Designing a minibinder for a SnoaL-like polyketide cyclase

The target is a SnoaL-like polyketide cyclase from Micromonosporaceae.

Target sequence: MGIEDNKAIVKRAYLEGLNRRDMSIIRECFAPNYVNYFPAGEGEVHGIDDFTTVLKQFLDAFTDLTFTVEDLFAEGDKVVLRWSARGIHTGDYRGIPPTTVVPATGREISFSATDIYHVSNGQIIEEWNTMDGWDILHQMGIVRSNAHAAS

Starting binder sequence: MTPREIFRMLREKFRRQVRYARELPDPDEILKGIGFVYGKLFEALRRIGVDDEEVREAIREAKAIYEEAKRRM

Predicted starting complex, target first:
Amino acid sequence: MGIEDNKAIVKRAYLEGLNRRDMSIIRECFAPNYVNYFPAGEGEVHGIDDFTTVLKQFLDAFTDLTFTVEDLFAEGDKVVLRWSARGIHTGDYRGIPPTTVVPATGREISFSATDIYHVSNGQIIEEWNTMDGWDILHQMGIVRSNAHAAS
Amino acid sequence: MTPREIFRMLREKFRRQVRYARELPDPDEILKGIGFVYGKLFEALRRIGVDDEEVREAIREAKAIYEEAKRRM
């Protein structure tokens, strides 16, 4: 598959999958044995079944959560995506991967990440994720010491 | 944003997350994750065309964080 096809798969996962909360699109875009790597500790999400479970829980914490594709680049079998998201915190936030539970605050939450996707045979097989869980918690009113990761 | 601007934003974020992780009581698993993910990110940006000494230094920093943390675990 070419670079433009790989970019289209990642874009579709966000614009059709995440924005429409359509897990069938997510299952089309991601490989069955997909792995998502997070920098914020021990969390890896292995397999599409576990991923769709935790993704649905993450999305259910928000009303009107909307993802925007800000920058999209590719080389070989890797896609780099910068995205932003905005939504209202109206349900239990558990994180992705899940770590803690924050009940609805009613606050508008905005966040972004730059991620790498490894695409093979028309599906995402690996993802390296930079979503900052501490920034999200800080916006929800969870206060930390002066070592805050939030910008 | 240009890939160069994205790189600089990510390097700043990387350094903040390393500083934060070092304040934790058990930092090494988190530092390993930070080094791994950001190392892959900087390598991908280099391949896309952001390839100079600044980017190569960032890759080396991320790999050092990963390796140091792994050795201590």
């Amino acid at each position: 598959m070419g670079i433009e096809d790989n970019k289209a798969i990642v874009k579709r996962a966000y614009l059709e999958g995440l924005n429409r909360r359509d897990m069938s699109i997510i299952r089309e875009c991601f490989a069955p044995n997909y792995v998502n790597y997070f920098p914020a500790g021990e969390g890896e999400v292995h397999g599409i079944d576990d991923f769709t479970t935790v993704l649905k829980q993450f999305l259910d914490a928000f009303t009107d959560l909307t993802f925007t594709v800000e920058d999209l680049f590719a080389e070989g079998d890797k896609v780099v995506l910068r995205w932003s998201a905005r939504g209202i915190h109206t349900g239990d936030y558990r994180g992705i991967p899940p770590t803690t539970v924050v009940p609805a605050t009613g606050r508008e939450i905005s966040f972004s990440a730059t991620d790498i996707y490894h695409v093979s045979n028309g599906q995402i097989i690996e993802e390296w994720n930079t979503m900052d869980g501490w920034d999200i918690l800080h916006q929800m009113g969870i206060v930390r010491s002066n070592a805050h990761a939030a910008s | 944003m240009t890939p160069r601007e994205i790189f600089r934003m990510l390097r700043e974020k990387f350094r903040r997350q390393v500083r934060y992780a070092r304040e934790l009581p058990d930092p090494d698993e988190i530092l390993k994750g930070i080094g791994f993910v950001y190392g892959k990110l900087f390598e991908a940006l280099r391949r896309i065309g952001v390839d100079d000494e600044e980017v190569r230094e960032a890759i080396r920093e991320a790999k050092a964080i990963y390796e140091e943390a792994k050795r201590r675990m």

Every structure and outcome here is a computed prediction, with nothing measured at the bench.

What does V37M do in the binder's second helix? The mutant scores below the template, meaning the best design so far, which at this point is the starting one. Valine sits against the target's Y37, P39 and W128. Methionine keeps these and also reaches the target's F38 and N129, while the binder's F36 loses touch with target Y37. The longer chain may crowd its neighbour, so touching more residues need not mean fitting better.

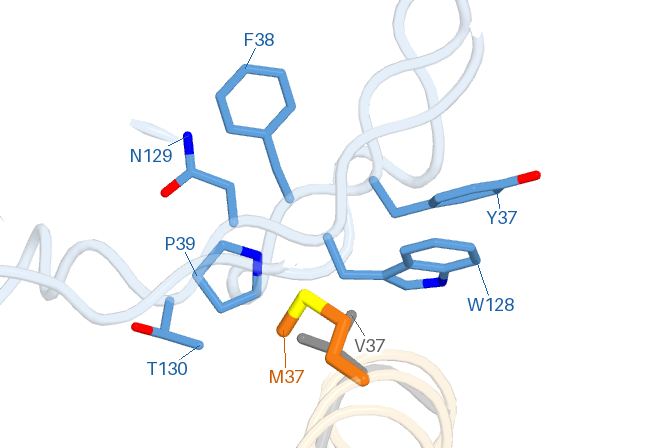
V37M beside target Y37, P39 and W128, with the old side chain in gray, the new one in orange and target residues in blue. Only one of the repeated predictions is pictured each time, with dashes for its possible hydrogen bonds; some don't hold up in repeat predictions, and the text doesn't count them.

How do I6Q, F36E, V37I and I48T fare together? They score far below the template, and the binder can no longer be placed with confidence. Originally, I6 lies against target D71 and F73, F36 and V37 share target Y37 and W128, and I48 meets target F73, A74 and V80. Three of these nonpolar side chains become polar or charged, which could be costly on such a greasy surface, but the mutant cannot tell us which substitution is responsible.

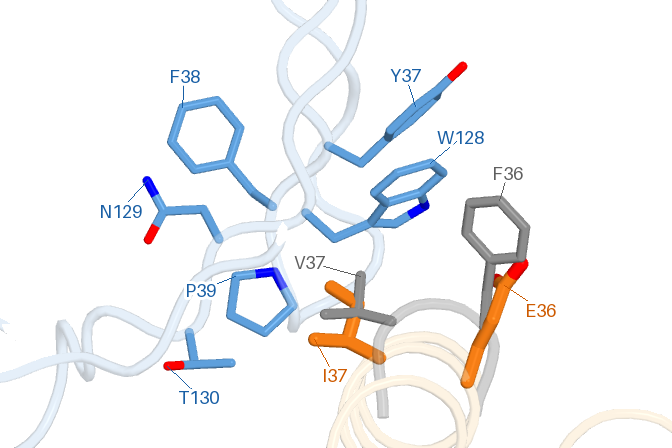
V37I and F36E with target Y37, P39 and W128.

What about V37I alone? It also scores far below the template, again without a reliable binding position. One added carbon is thus enough for a large loss, whatever the other three substitutions did. The space among target Y37, P39 and W128 seems closely matched to valine, and isoleucine, branched near the backbone, may be less able than methionine to bend its extra bulk away.

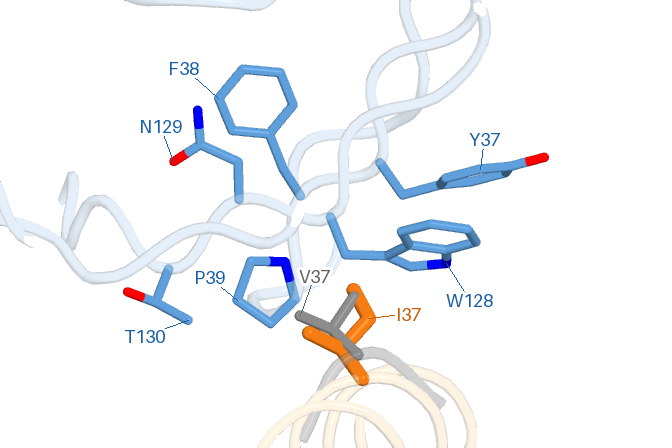
V37I among target Y37, P39 and W128.

Does E29Q, in the second helix, make a difference? It scores about level with the template and is not kept. The glutamate has no lasting contact with the target, whereas the uncharged glutamine rests against G41 in a target loop. The binder's K13 also gains a hydrogen bond to the backbone of target S112, yet neither addition moves the outcome.

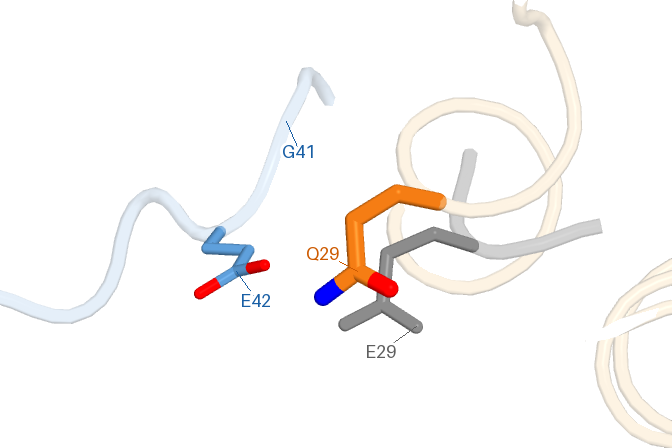
E29Q near target G41 and E42.

What happens with L10F in the first helix? The mutant scores far below the template, and its placement on the target becomes uncertain. Leucine lies against T114, on one of the target's strands. A rigid aromatic ring may simply not fit there, though there are no dependable new contacts to confirm this.

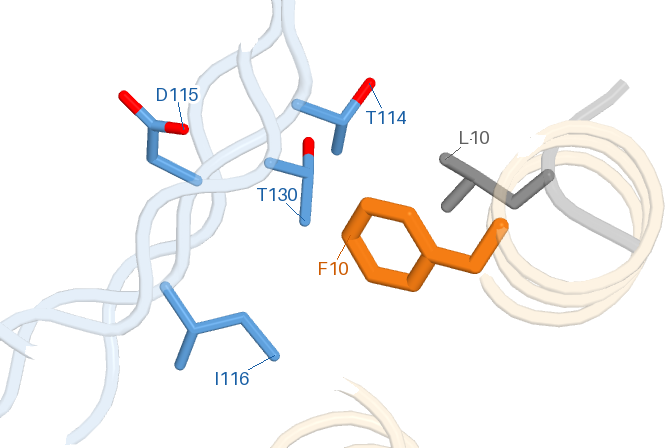
L10F with target T114, D115, I116 and T130.

And the opposite exchange in the second helix, F36L? This one scores above the template and takes its place. Phenylalanine touches target Y37 and W128, while leucine makes no consistent contact in this model, so the contacts do not explain the gain. Leucine favors helices and takes less room, which might help the neighbouring residues settle.

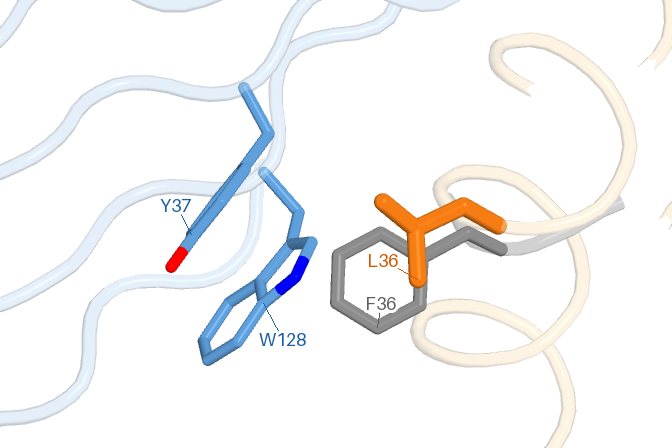
F36L next to target Y37 and W128.

With L36 in place, how does Q17M do in the first helix? It scores above the template, and M17 is carried forward too. Glutamine only grazes target P39 and D132, and methionine finds no regular partner here. Again the contacts offer no explanation, although losing a polar amide with nothing to bond to at the interface could help.

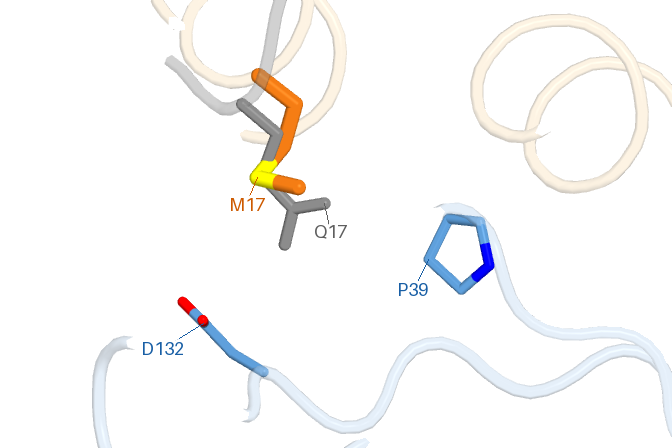
Q17M near target P39 and D132.

What comes of K40V in the second helix? The result is a score far below the template's. Both lysine and valine touch target W128. Elsewhere, the binder's I30 loses target A40 and its L41 loses target D115, while its R16 gains a salt bridge to target D132. These scattered changes hint at a small rearrangement but do not clearly account for so large a drop.

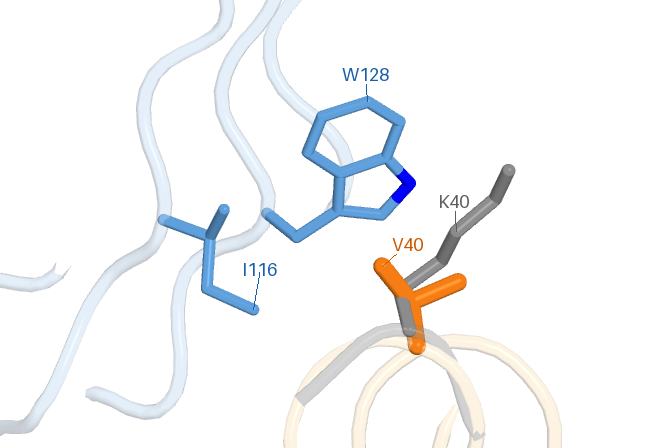
K40V beside target I116 and W128.

How does the combination of K13I, L36F, Y38W and A44L turn out? It scores far below the template. Isoleucine cannot make the hydrogen bond that K13 donates to the backbone of target T130, and the restored F36 finds no stable contact. W38 stays on target T130 and adds packing and a hydrogen bond to the backbone of target P39, while L44 meets target I116 just as alanine does. Meanwhile the binder's V37 loses target Y37 and W128, and L41 loses target T114. The new contacts seem to come at the expense of central ones, though no single substitution can be blamed.

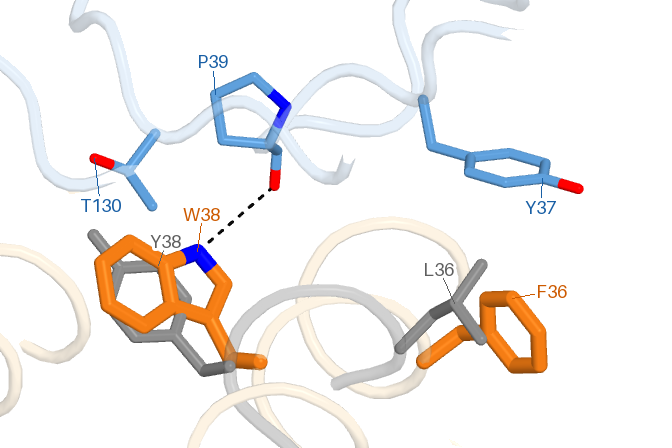
Y38W and L36F with target Y37, P39 and T130.

What is the effect of P3A, at the start of the first helix? The mutant scores far below the template. Proline rests on the ring of target F73, which alanine hardly reaches. The binder's I48 loses F73 too, and its V37 loses target Y37. Proline both suits the first turn of a helix and packs well against aromatic rings, so it may hold this end of the binder in position. New contacts from M9 to target R82 and from R16 to target D132 do not make up the loss.

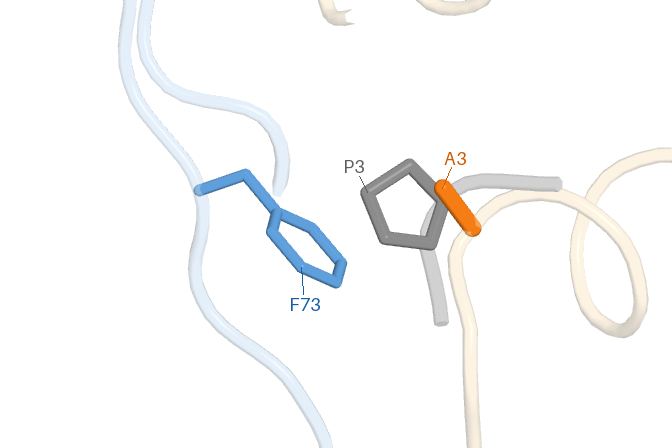
P3A beside target F73.

Back in the second helix, what does K40N bring? It scores below the template, though by less than K40V. Asparagine still touches target W128, and no other contact changes, so the contacts leave the reason open. Its short polar side chain and weak preference for helices are possible causes.

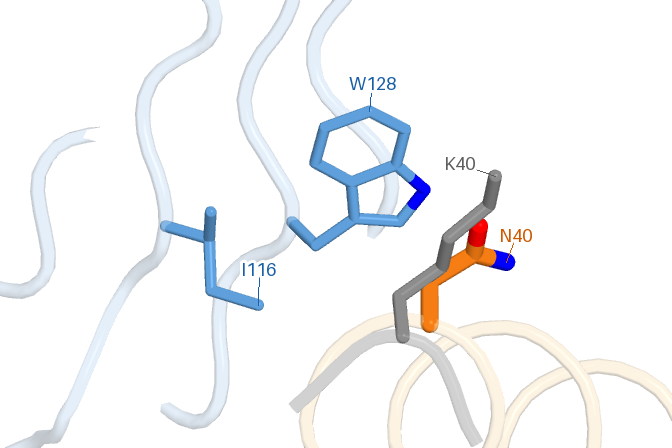
K40N with target I116 and W128.

Where do P3A, E29I, I30T and V37A together leave the design? They score far below the template. A3 does touch target F73 this time, I29 picks up target G41, and T30 keeps the contact with target A40. Where valine fits among target Y37, F38, P39 and W128, alanine only brushes P39, N129 and T130. The binder's K13 also trades its backbone hydrogen bond from target T130 to S112. An underfilled site at position 37 is a plausible cost, but P3A already causes a large drop alone.

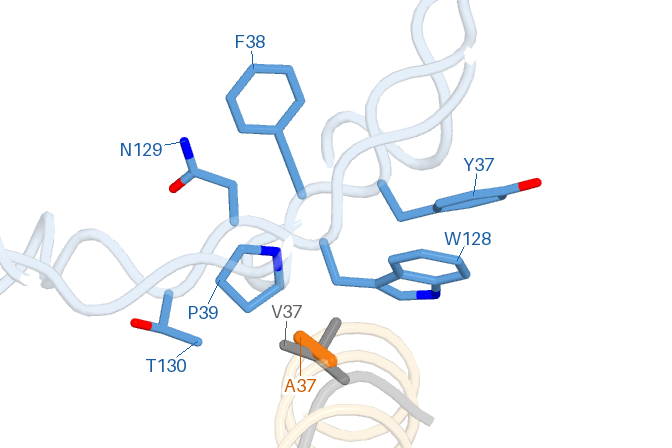
V37A among target Y37, F38, P39 and W128.

What follows from K13R, Y38F, K40V and A44F? The mutant scores far above the template and replaces it, with all four substitutions retained. Alanine at 44 touches only target I116, whereas phenylalanine spreads across F73, A74, E75, K78, V80 and I116, apparently filling unused space on the target's strands. Arginine at 13, with more hydrogen bond donors than lysine, keeps the bond to the backbone of target T130 and adds bonds to the backbone and side chain of target S112. F38 stays on target T130 without tyrosine's hydroxyl, and V40 touches target I116 as well as W128. The binder's M9 also meets target R82, and R16 pairs with target D132.

The credit belongs to the group. K40V is harmful on its own, so either its new neighbours change its effect or their benefits outweigh it.

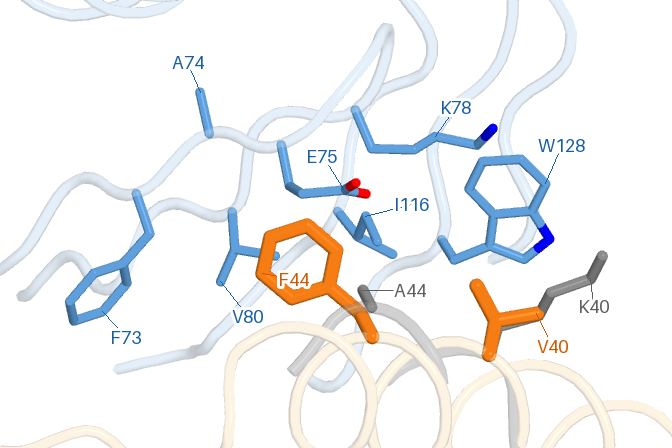
A44F and K40V with target F73, A74, E75, K78, V80, I116 and W128.

How does F44L compare on this template? It scores below it. Leucine keeps target E75, K78, V80 and I116 but falls short of F73 and A74. The binder's L45 and I48 now touch F73, while P3 loses it. Since only one residue changes, this supports the idea that the broad ring covers the patch better than a smaller nonpolar side chain.

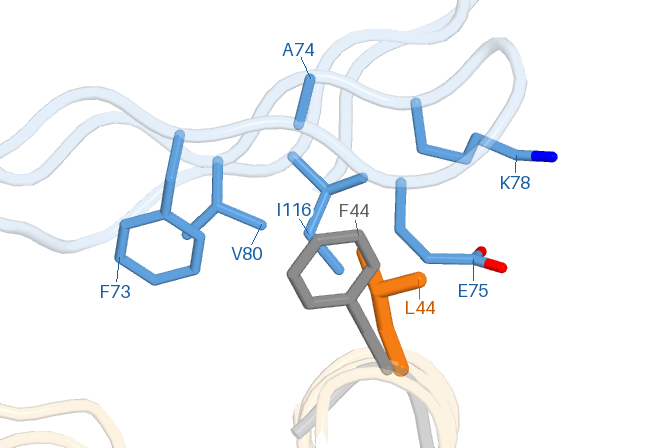
F44L against target F73, A74, E75, K78, V80 and I116.

Does R19F in the first helix change anything? Its score is roughly even with the template's, and arginine stays. R19 only skims A147 and A150 near the target's C terminus, and phenylalanine makes no lasting contact. The binder's Y20 gives up its packing and hydrogen bond with target H148 and touches S145 instead, which suggests that this edge of the interface is forgiving.

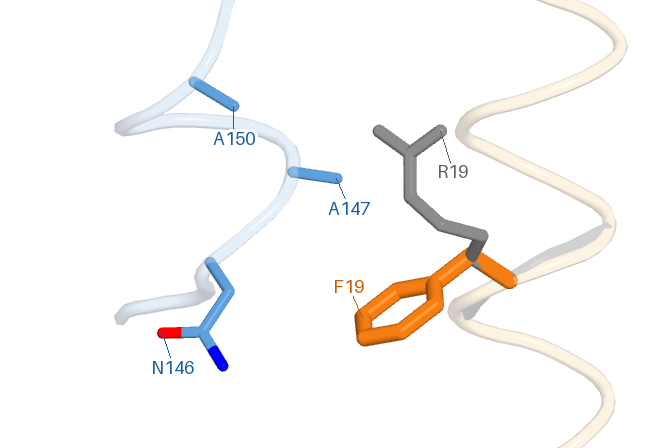
R19F near target N146, A147 and A150.

What does F38I do in the second helix? It scores far below the template. Isoleucine still touches target T130, but the binder's R13 loses its hydrogen bond to that residue's backbone, and M17 loses target D132. The phenylalanine ring may help position these residues of the first helix, a job that a nonpolar side chain of another shape does less well.

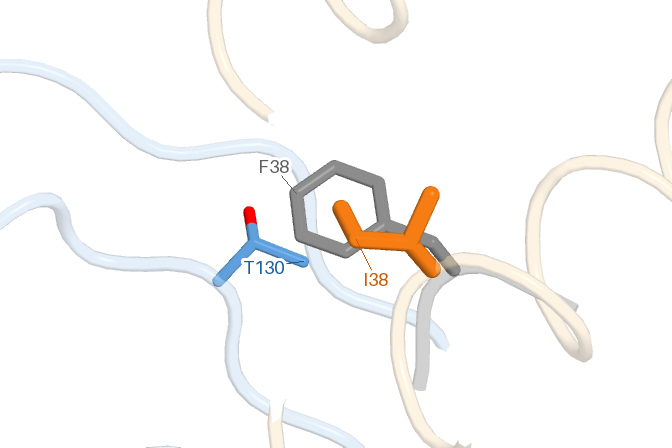
F38I beside target T130.

How do R13Q, L24Q, V37F and R47E work as a set? They score far below the template, and the binder shifts on the target. Glutamine at 13 keeps the bond to the backbone of target T130 but loses both bonds to S112. Q24 gives up the loop leucine's faint contacts with target P97, P98 and W134. F37 retains valine's partners and adds target F38, bringing a large ring to a site that seems tight. R47E removes a salt bridge to target E75 and puts a like charge in its place. Any of these could contribute.

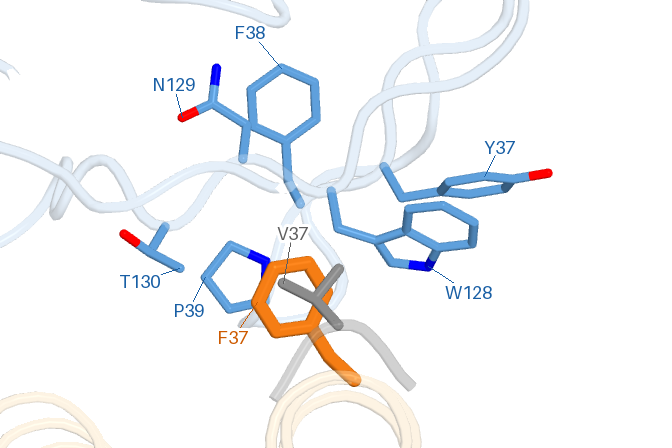
V37F among target Y37, F38, P39, W128, N129 and T130.

What is the outcome of R16K, I34M, F38L and V40G? This mutant scores far below the template. Lysine does not keep arginine's salt bridge to target D132. Position 34 exchanges packing on target P39 for a hydrogen bond between the two backbones. L38 scarcely reaches target T130, and G40 loses target W128 and only grazes I116, while the binder's Y20 and A21 lose contacts too. Thinner packing and a helix-weakening glycine are likely costs, but their shares cannot be separated.

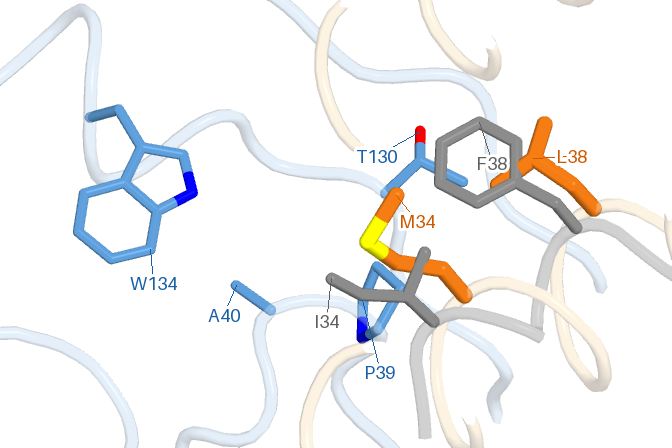
I34M and F38L with target P39, A40, T130 and W134.

The best design overall therefore carries K13R, Q17M, F36L, Y38F, K40V and A44F. It scores far above the starting design, and its interface is predicted with confidence.

Final binder sequence: MTPREIFRMLRERFRRMVRYARELPDPDEILKGIGLVFGVLFEFLRRIGVDDEEVREAIREAKAIYEEAKRRM

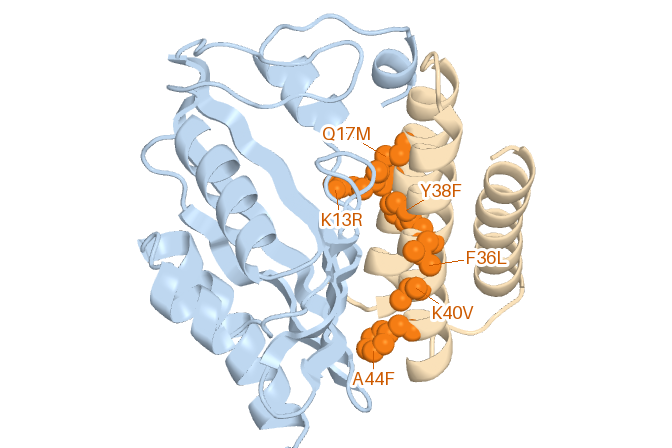
The whole final complex, with the target in pale blue, the binder in pale orange and the side chains that differ from the start as orange spheres.

The predictions favor a binder whose second helix lays closely fitted nonpolar side chains across the target's strands. They call for valine at binder position 37, against target Y37, P39 and W128, and phenylalanine at 38, on target T130, and at 44, over the patch around target F73, V80 and I116. Leucine is preferred to phenylalanine at 36. In the first helix, they favor proline at 3 on target F73, leucine at 10 on target T114, and methionine at 17, which in the final model touches target D132 and W134.

Around this core, the best design uses arginines: R13 bonds to target S112 and T130, R16 pairs with target D132, and R47 with target E75. None is tested alone, so their individual worth is less certain. Valine at 40 is supported only alongside R13, F38 and F44, and positions 19 and 29 are indifferent to the substitutions tried singly. The models argue against extra bulk at 10 or 37, giving up the rings at 3, 38 or 44, and taking an added contact as proof of a better fit.